# Designing a minibinder for ribosomal protein bL12

The target is large ribosomal subunit protein bL12 from Oscillatoriales.

Target sequence: MSVKTDEILEQIKSITMLEATELVKQIEDCFQVSADRIIVVKPYEKFDNNDKDDHEAKTIFDIVLEEFPANKKISFIKEIRSLNIFGSLQETKKVVDNLPQIIKSNVNIQEAEQIKQKLEELGATVSLK

Starting binder: SDEEAAAEEEAYLNAMIYTDGAIHSVEDLMKVAGGEDLEDLKFARRILLITLDIMFALWDAAN

Computed backbone of the complex, before any changes:
Amino acid sequence: MSVKTDEILEQIKSITMLEATELVKQIEDCFQVSADRIIVVKPYEKFDNNDKDDHEAKTIFDIVLEEFPANKKISFIKEIRSLNIFGSLQETKKVVDNLPQIIKSNVNIQEAEQIKQKLEELGATVSLK
Amino acid sequence: SDEEAAAEEEAYLNAMIYTDGAIHSVEDLMKVAGGEDLEDLKFARRILLITLDIMFALWDAAN
Repeated sequence: MSVKTDEILEQIKSITMLEATELVKQIEDCFQVSADRIIVVKPYEKFDNNDKDDHEAKTIFDIVLEEFPANKKISFIKEIRSLNIFGSLQETKKVVDNLPQIIKSNVNIQEAEQIKQKLEELGATVSLK
Repeated sequence: SDEEAAAEEEAYLNAMIYTDGAIHSVEDLMKVAGGEDLEDLKFARRILLITLDIMFALWDAAN
């Protein structure tokens, strides 16, 4: 249920980017779907750079992406996608192209530090506010 | 050049965005499909998700 599916998945691991793009187009043709839909989601575009002097007992944070290395853009978009923050890659790209931005709000300190650490490992500058 | 590298990165990202758009279109059709059509759309969605993950992995391996 099977062995054919497992074989297909193993073969897919070795395809090139050009082959992957062609596969997407063939799937579209096969299932009569279109990827020309534009998903417009309003990212949180206003950066609130108020300096909060409230540095005690704060239990909920906003994660602000300040900047990232230009050569790591796709890695950043991949990581942000894995966090399930935005509904589409197009929205995610718009956000990372217009930094600084709040990428996640109302996050407890444990989750906020975890996300901050992951993004900083990729070379980003992240603020918790 | 830096402009060529940025253009190539943008082209790869646009291919990924296109694939993500196909996933969303399949998901929209799944909302109104039933029976065998729904099962076919579920399979298409799974393959597209795997394909998108492979596109990211290929970029990481090359860069």

Every structure here is computed, and every binding outcome is inferred from those models rather than measured.

## The binder's two helices

What happens when the binder takes Glu9 to Arg in its first helix and Trp59 to Tyr in its second? The pair is predicted to impair binding severely, so the starting design remains the template. Both original residues touch target Ile74, and Glu9 also meets target Lys73. The variant cannot be placed reliably; repulsion from that lysine and a smaller aromatic ring are both plausible causes.

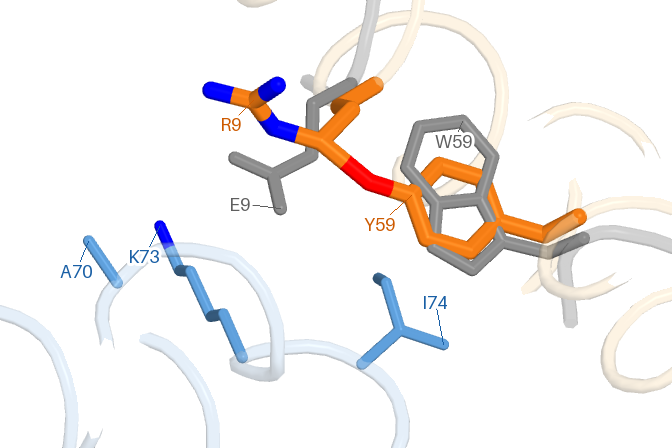
Glu9 to Arg and Trp59 to Tyr near target Lys73 and Ile74, with old side chains gray, new ones orange and target residues blue. These views use one predicted model apiece and draw its polar contacts as dashes; the text follows the consensus of the predictions, so the two can differ.

How does the second helix respond to Leu49 to Glu and Ile50 to Trp? They are predicted to be tolerated, but are not kept. Position 49 gives up only a glancing contact with target Arg81, while tryptophan retains target Ile12 and loses target Leu9.

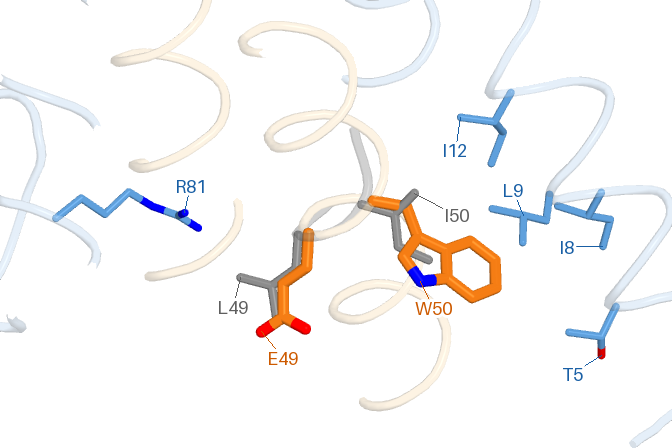
Leu49 to Glu and Ile50 to Trp with target Leu9, Ile12 and Arg81.

What about Leu29 to Glu in the first helix, with Gly35 to Glu in the loop? Predicted binding hardly changes, and the template stays. Position 29 lets go of target Val33, suggesting that this contact is dispensable, and position 35 has no lasting partner either way.

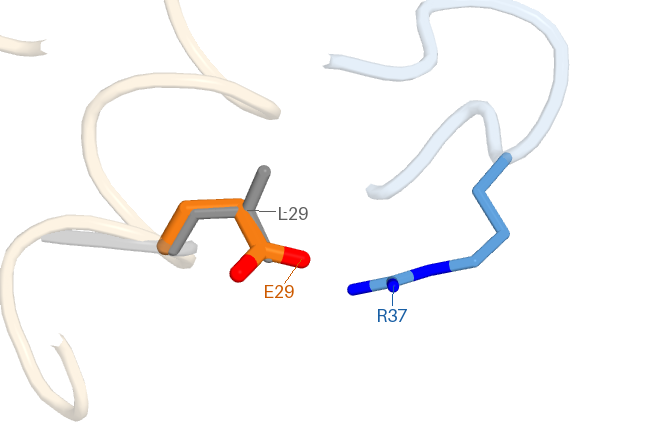
Leu29 to Glu with target Arg37, the old binder overlaid on the new pose.

How do His24 to Ser and Asp60 to Gln, one in each helix, fare? The variant is predicted to bind far more weakly and is dropped. In the template, His24 hydrogen-bonds to the backbone of target Gly87, and Asp60 forms a salt bridge with target Lys78. Short serine and neutral glutamine may forfeit these links, though no dependable pose confirms it.

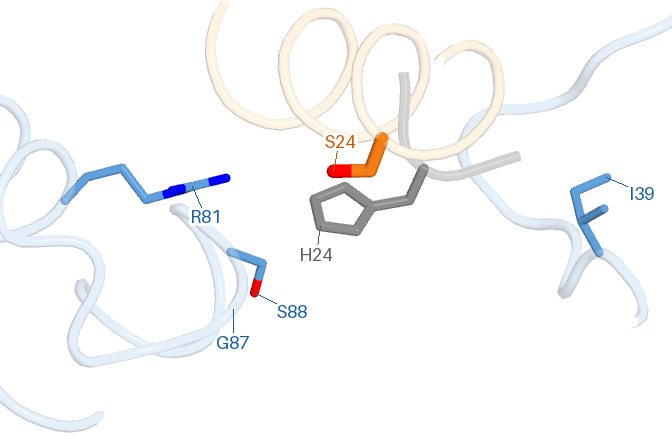
His24 to Ser with target Gly87 and Ser88.

Do Tyr12 to His, Ala15 to Gln and Ala22 to Val, all in the first helix, make a difference? The variant matches the template in silico and is set aside. His12 preserves the contact with target Met17, Gln15 hydrogen-bonds to target Thr21, and Val22 adds target Ala35. Extra contacts need not bring a predicted gain.

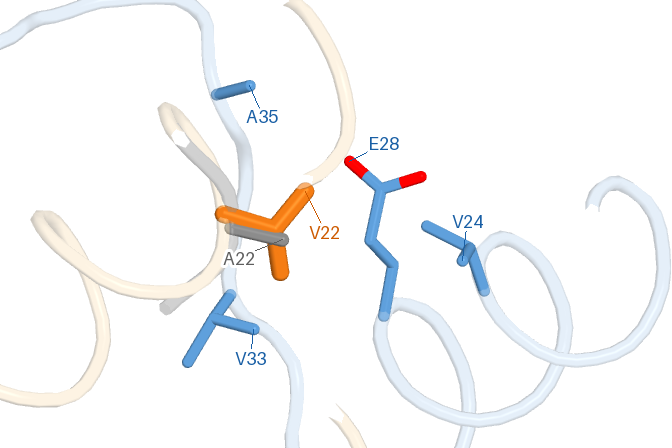
Ala22 to Val among target Val24, Glu28, Val33 and Ala35.

## Around target Lys73, Ile74 and Leu89

What follows from Ala15 to Lys with Ile50 to Thr? Together they are predicted to improve binding, and both enter the template. Neither new side chain holds a lasting contact, so the local picture does not explain the gain. Elsewhere, binder Glu9 gains a hydrogen bond to the backbone of target Lys73 and binder Tyr12 reaches target Ile74, perhaps reflecting better seating.

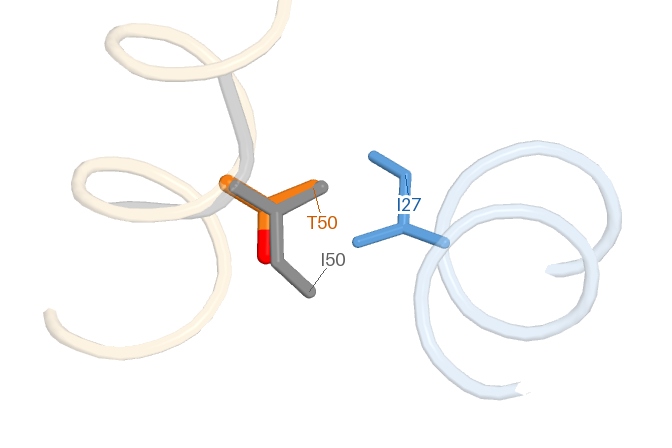
Ile50 to Thr with target Ile27, the old binder overlaid on the new pose.

Where do Glu9 to Asp, Glu10 to Lys and Phe56 to Gln lead? This trial underperforms heavily in silico and is discarded. Glu10 normally pairs with target Lys73 and Lys93, while Phe56, in the second helix, lies against target Ile74, Lys78, Arg81 and Leu89. With no trustworthy pose, charge repulsion and lost aromatic packing remain inferences.

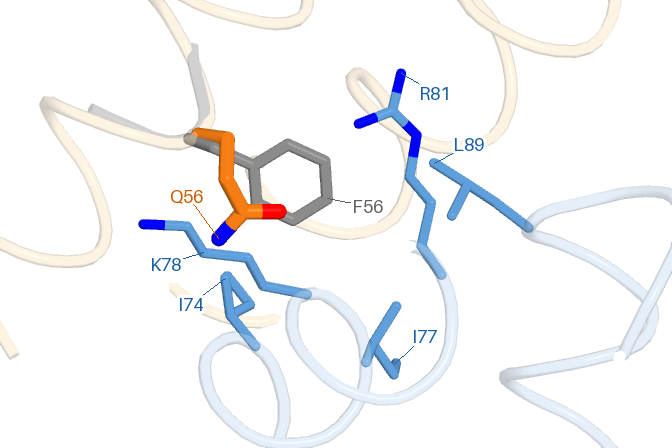
Phe56 to Gln among target Ile74, Lys78, Arg81 and Leu89, the variant overlaid on the earlier pose.

What if the first helix carries Asp20 to Met and His24 to Phe? The combination is predicted to be very damaging, and the template stands. The original side chains hydrogen-bond to the target backbone at Leu89 and Gly87, respectively. Nonpolar replacements presumably cannot do this job, although the variant's placement is uncertain.

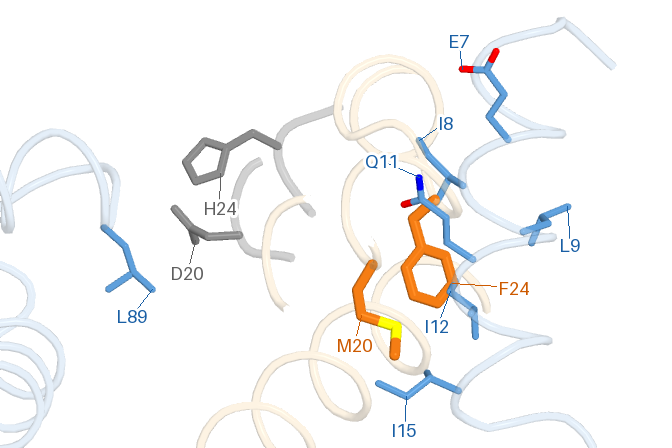
Asp20 to Met and His24 to Phe with target Ile8, Ile12 and Leu89, the variant overlaid on the earlier pose.

How does the same helix take Glu9 to Met and Gly21 to Asn? The variant is predicted to bind more tightly and becomes the template. Methionine gives up hydrogen bonding but still rests against target Lys73 and Ile74. Asparagine bonds to the backbone of target Ala35, where glycine offers no side chain. Either mutation could supply the benefit.

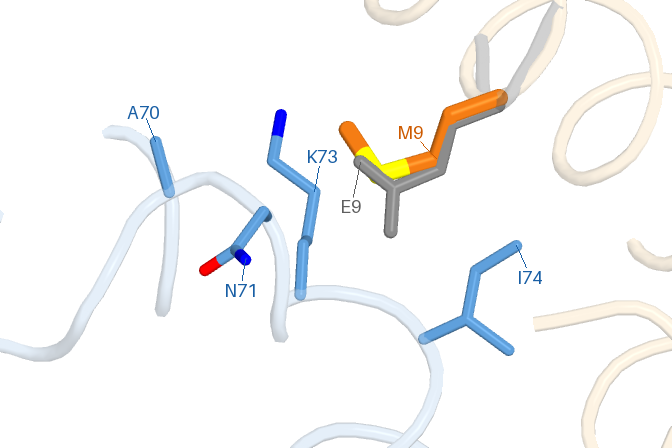
Glu9 to Met beside target Lys73 and Ile74, the old binder overlaid on the new pose.

## From target Ile12 to Arg37

What comes of combining Leu29 to Glu with Ile47 to Glu and Leu52 to Tyr in the second helix? They are predicted to impair binding greatly and are rejected. The binder docks differently: Glu29 meets target Ile8, Tyr52 hydrogen-bonds to target Arg81, and position 47 abandons target Leu23 and Ile27. Since Glu29 is tolerated in an earlier trial, a charge facing those nonpolar residues or the bulkier tyrosine is the likelier cause.

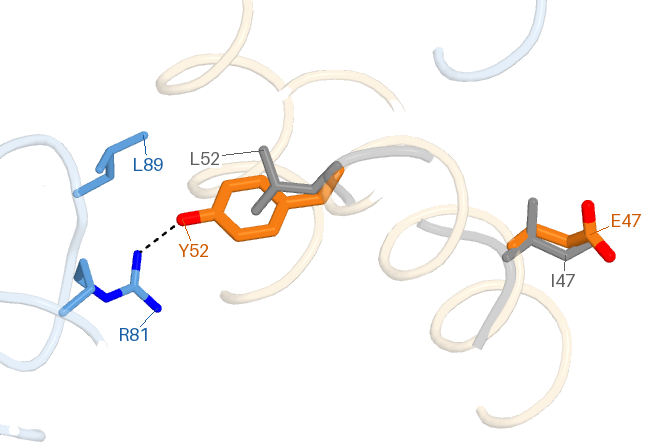
Ile47 to Glu and Leu52 to Tyr with target Arg81 and Leu89, the old binder overlaid on the new pose.

Does pairing Tyr12 to Gln with Ala22 to Val matter? The mutations are predicted to be tolerated, leaving the template unchanged. Gln12 keeps target Met17 and adds target Ile74, while valine spans target Val24, Glu28 and Ala35, where alanine only grazes the last. The fuller packing yields no clear advantage.

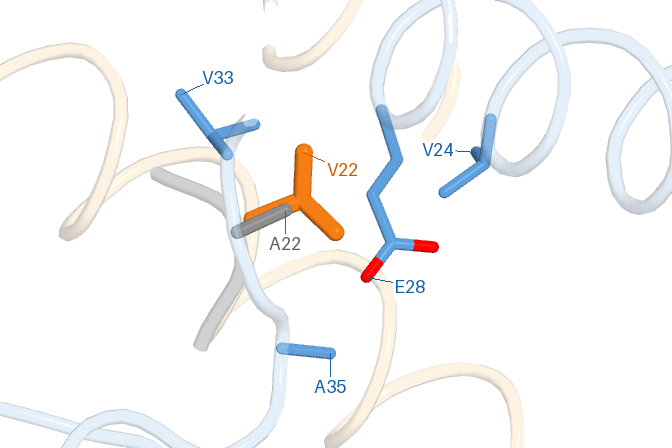
Ala22 to Val with target Val24, Glu28 and Ala35.

And Tyr18 to Leu in the first helix, with Phe43 to Leu in the second? Predicted binding stays level, and neither is retained. Position 18 loses its packing and its hydrogen bond to target Glu28. The binder shifts, however, and the previously unengaged position 43 meets target Ile12, Met17 and Ala20, which may compensate.

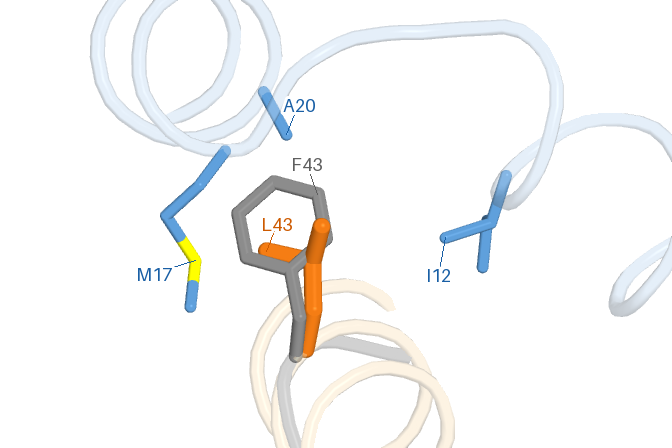
Phe43 to Leu near target Ile12, Met17 and Ala20, the old binder overlaid on the new pose.

What happens when Ala22 to Val joins Leu29 to Lys and, in the second helix, Ile54 to Thr? The trio is predicted to be advantageous and is carried forward. Valine packs as before. Lys29 trades packing on target Val33 for hydrogen bonds to the target backbone at Phe31 and Gln32, and Thr54 bonds to the backbone of target Ile12, a residue the isoleucine merely touches. Earlier trials containing Val22 are neutral, which points tentatively to these polar contacts.

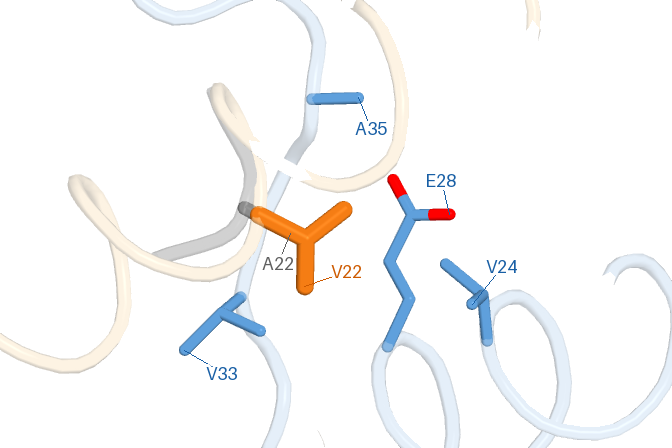
Ala22 to Val beside target Val24, Glu28, Val33 and Ala35.

How do Leu13 to Ala in the first helix and Leu49 to Pro in the second compare? The variant underperforms the template in silico and is dropped. Leu13 reaches target Ile74, Ile77 and Lys93, whereas alanine retains only the lysine. Position 49 has little contact to lose, but proline may distort its helix.

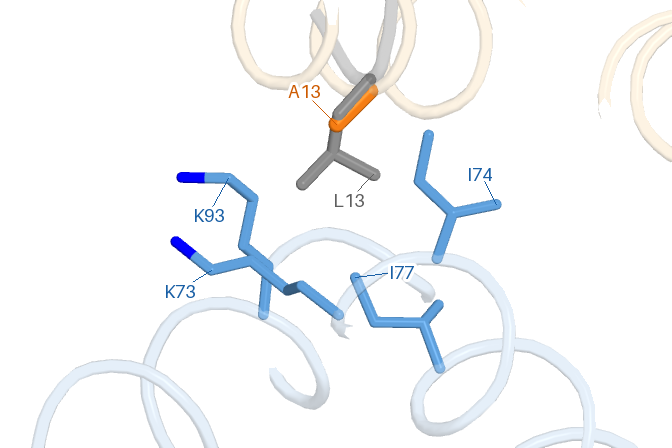
Leu13 to Ala with target Ile74, Ile77 and Lys93.

What does a tyrosine in each helix, Asp28 to Tyr and Leu48 to Tyr, do? This design is predicted to bind more weakly, so the template holds. Tyr48 keeps leucine's packing on target Val24 and Ile27 and adds backbone hydrogen bonds. These apparently fail to offset the loss of Asp28's salt bridge to target Arg37 and binder Asn21's bond to target Ala35.

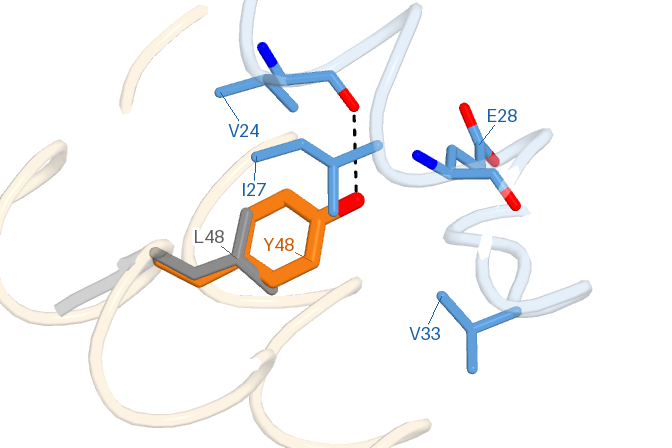
Leu48 to Tyr among target Val24, Ile27, Glu28 and Val33.

## Near target Leu89, Met17 and Ala35

What is the effect of Asn14 to Ser and Asp20 to Ile in the first helix? They are predicted to be severely damaging and are left out. Asn14 only brushes target Lys93. Ile20 still touches target Leu89 but cannot bond to its backbone, and binder Met9 loses its packing. Both trials replacing Asp20 fare badly, suggesting that its hydrogen bond matters, though neither isolates it.

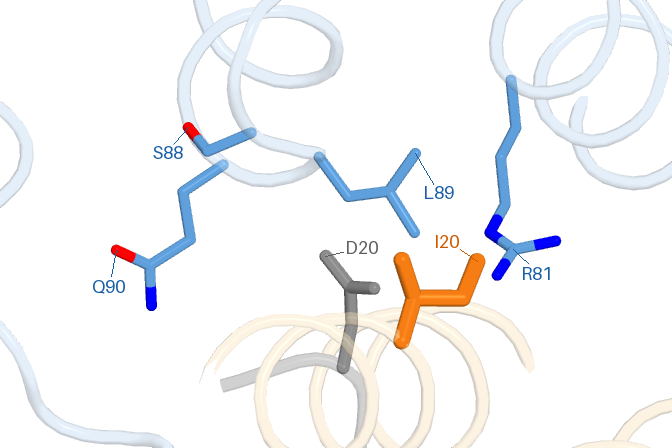
Asp20 to Ile near target Ser88, Leu89 and Gln90.

How about Tyr12 to Ile, with Asp40 to Ala in the second helix? The variant outperforms the template in silico and replaces it. Position 12 still contacts target Met17 and Ile74, and position 40 still skims target Phe31. The contacts do not explain the gain, though less polar side chains may suit these hydrophobic neighbors.

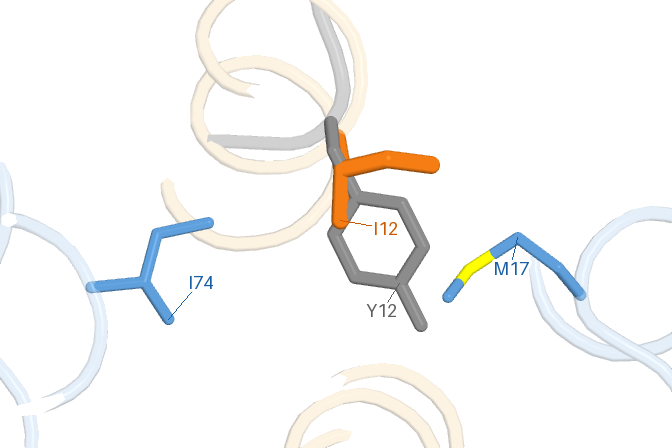
Tyr12 to Ile with target Met17 and Ile74.

What results from Asn21 to Lys, with Met55 to Val in the second helix? The pair is predicted to impair binding and is not adopted. Lysine stays against target Ala35 without the backbone hydrogen bond, while the shorter valine keeps target Met17 but misses target Ala20. Either loss could be responsible.

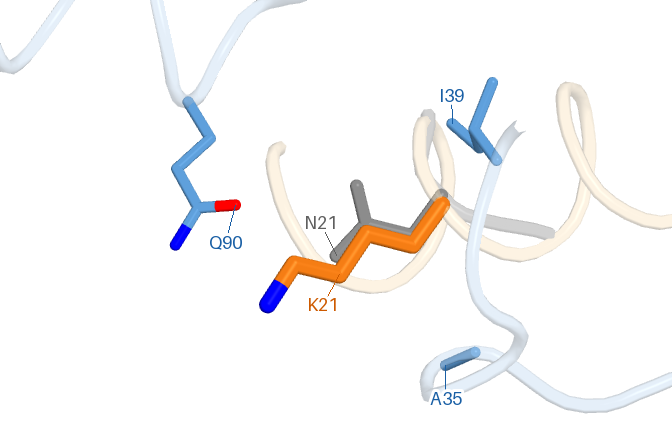
Asn21 to Lys with target Ala35, Ile39 and Gln90.

## The whole interface

The best design carries Glu9 to Met, Tyr12 to Ile, Ala15 to Lys, Gly21 to Asn, Ala22 to Val, Leu29 to Lys, Asp40 to Ala, Ile50 to Thr and Ile54 to Thr. It is predicted to bind far more tightly than the start, with a confidently modelled interface.

Final binder: SDEEAAAEMEAILNKMIYTDNVIHSVEDKMKVAGGEDLEALKFARRILLTTLDTMFALWDAAN

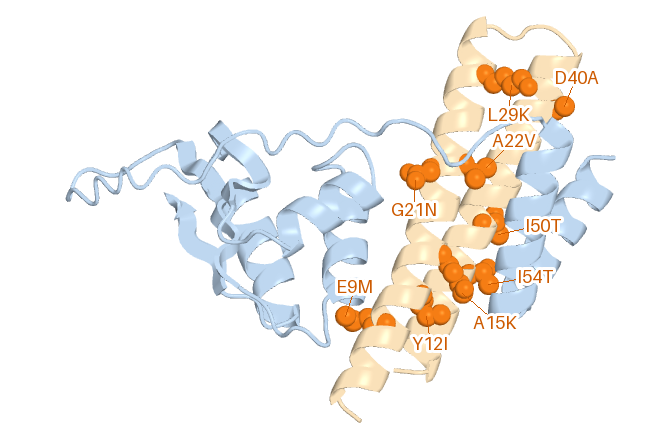
The final complex, with the target pale blue, the binder pale orange and side chains that differ from the start as orange spheres.

The predictions favor hydrophobic packing on two parts of the target. Binder Met9, Ile12, Leu13, Phe56 and Trp59 gather around target Ile74, while binder Ile47, Leu48 and Met55 cover the stretch from target Met17 to Ile27. The models also favor acids at binder positions 10, 28 and 60, facing target lysines and Arg37, and polar side chains that reach the target backbone, as binder Asp20, Asn21, His24, Lys29 and Thr54 do.

Because the mutations come in groups, advice on any one position is tentative. Binder positions 12, 15 and 50 appear to accept varied chemistry. The predictions argue against positive charge at 9 or 10, shrinking the side chains at 13, 55 or 56, a charge at 47 and proline in the second helix. Most consistently, they disfavor replacing the binder's backbone-bonding Asp20 and His24.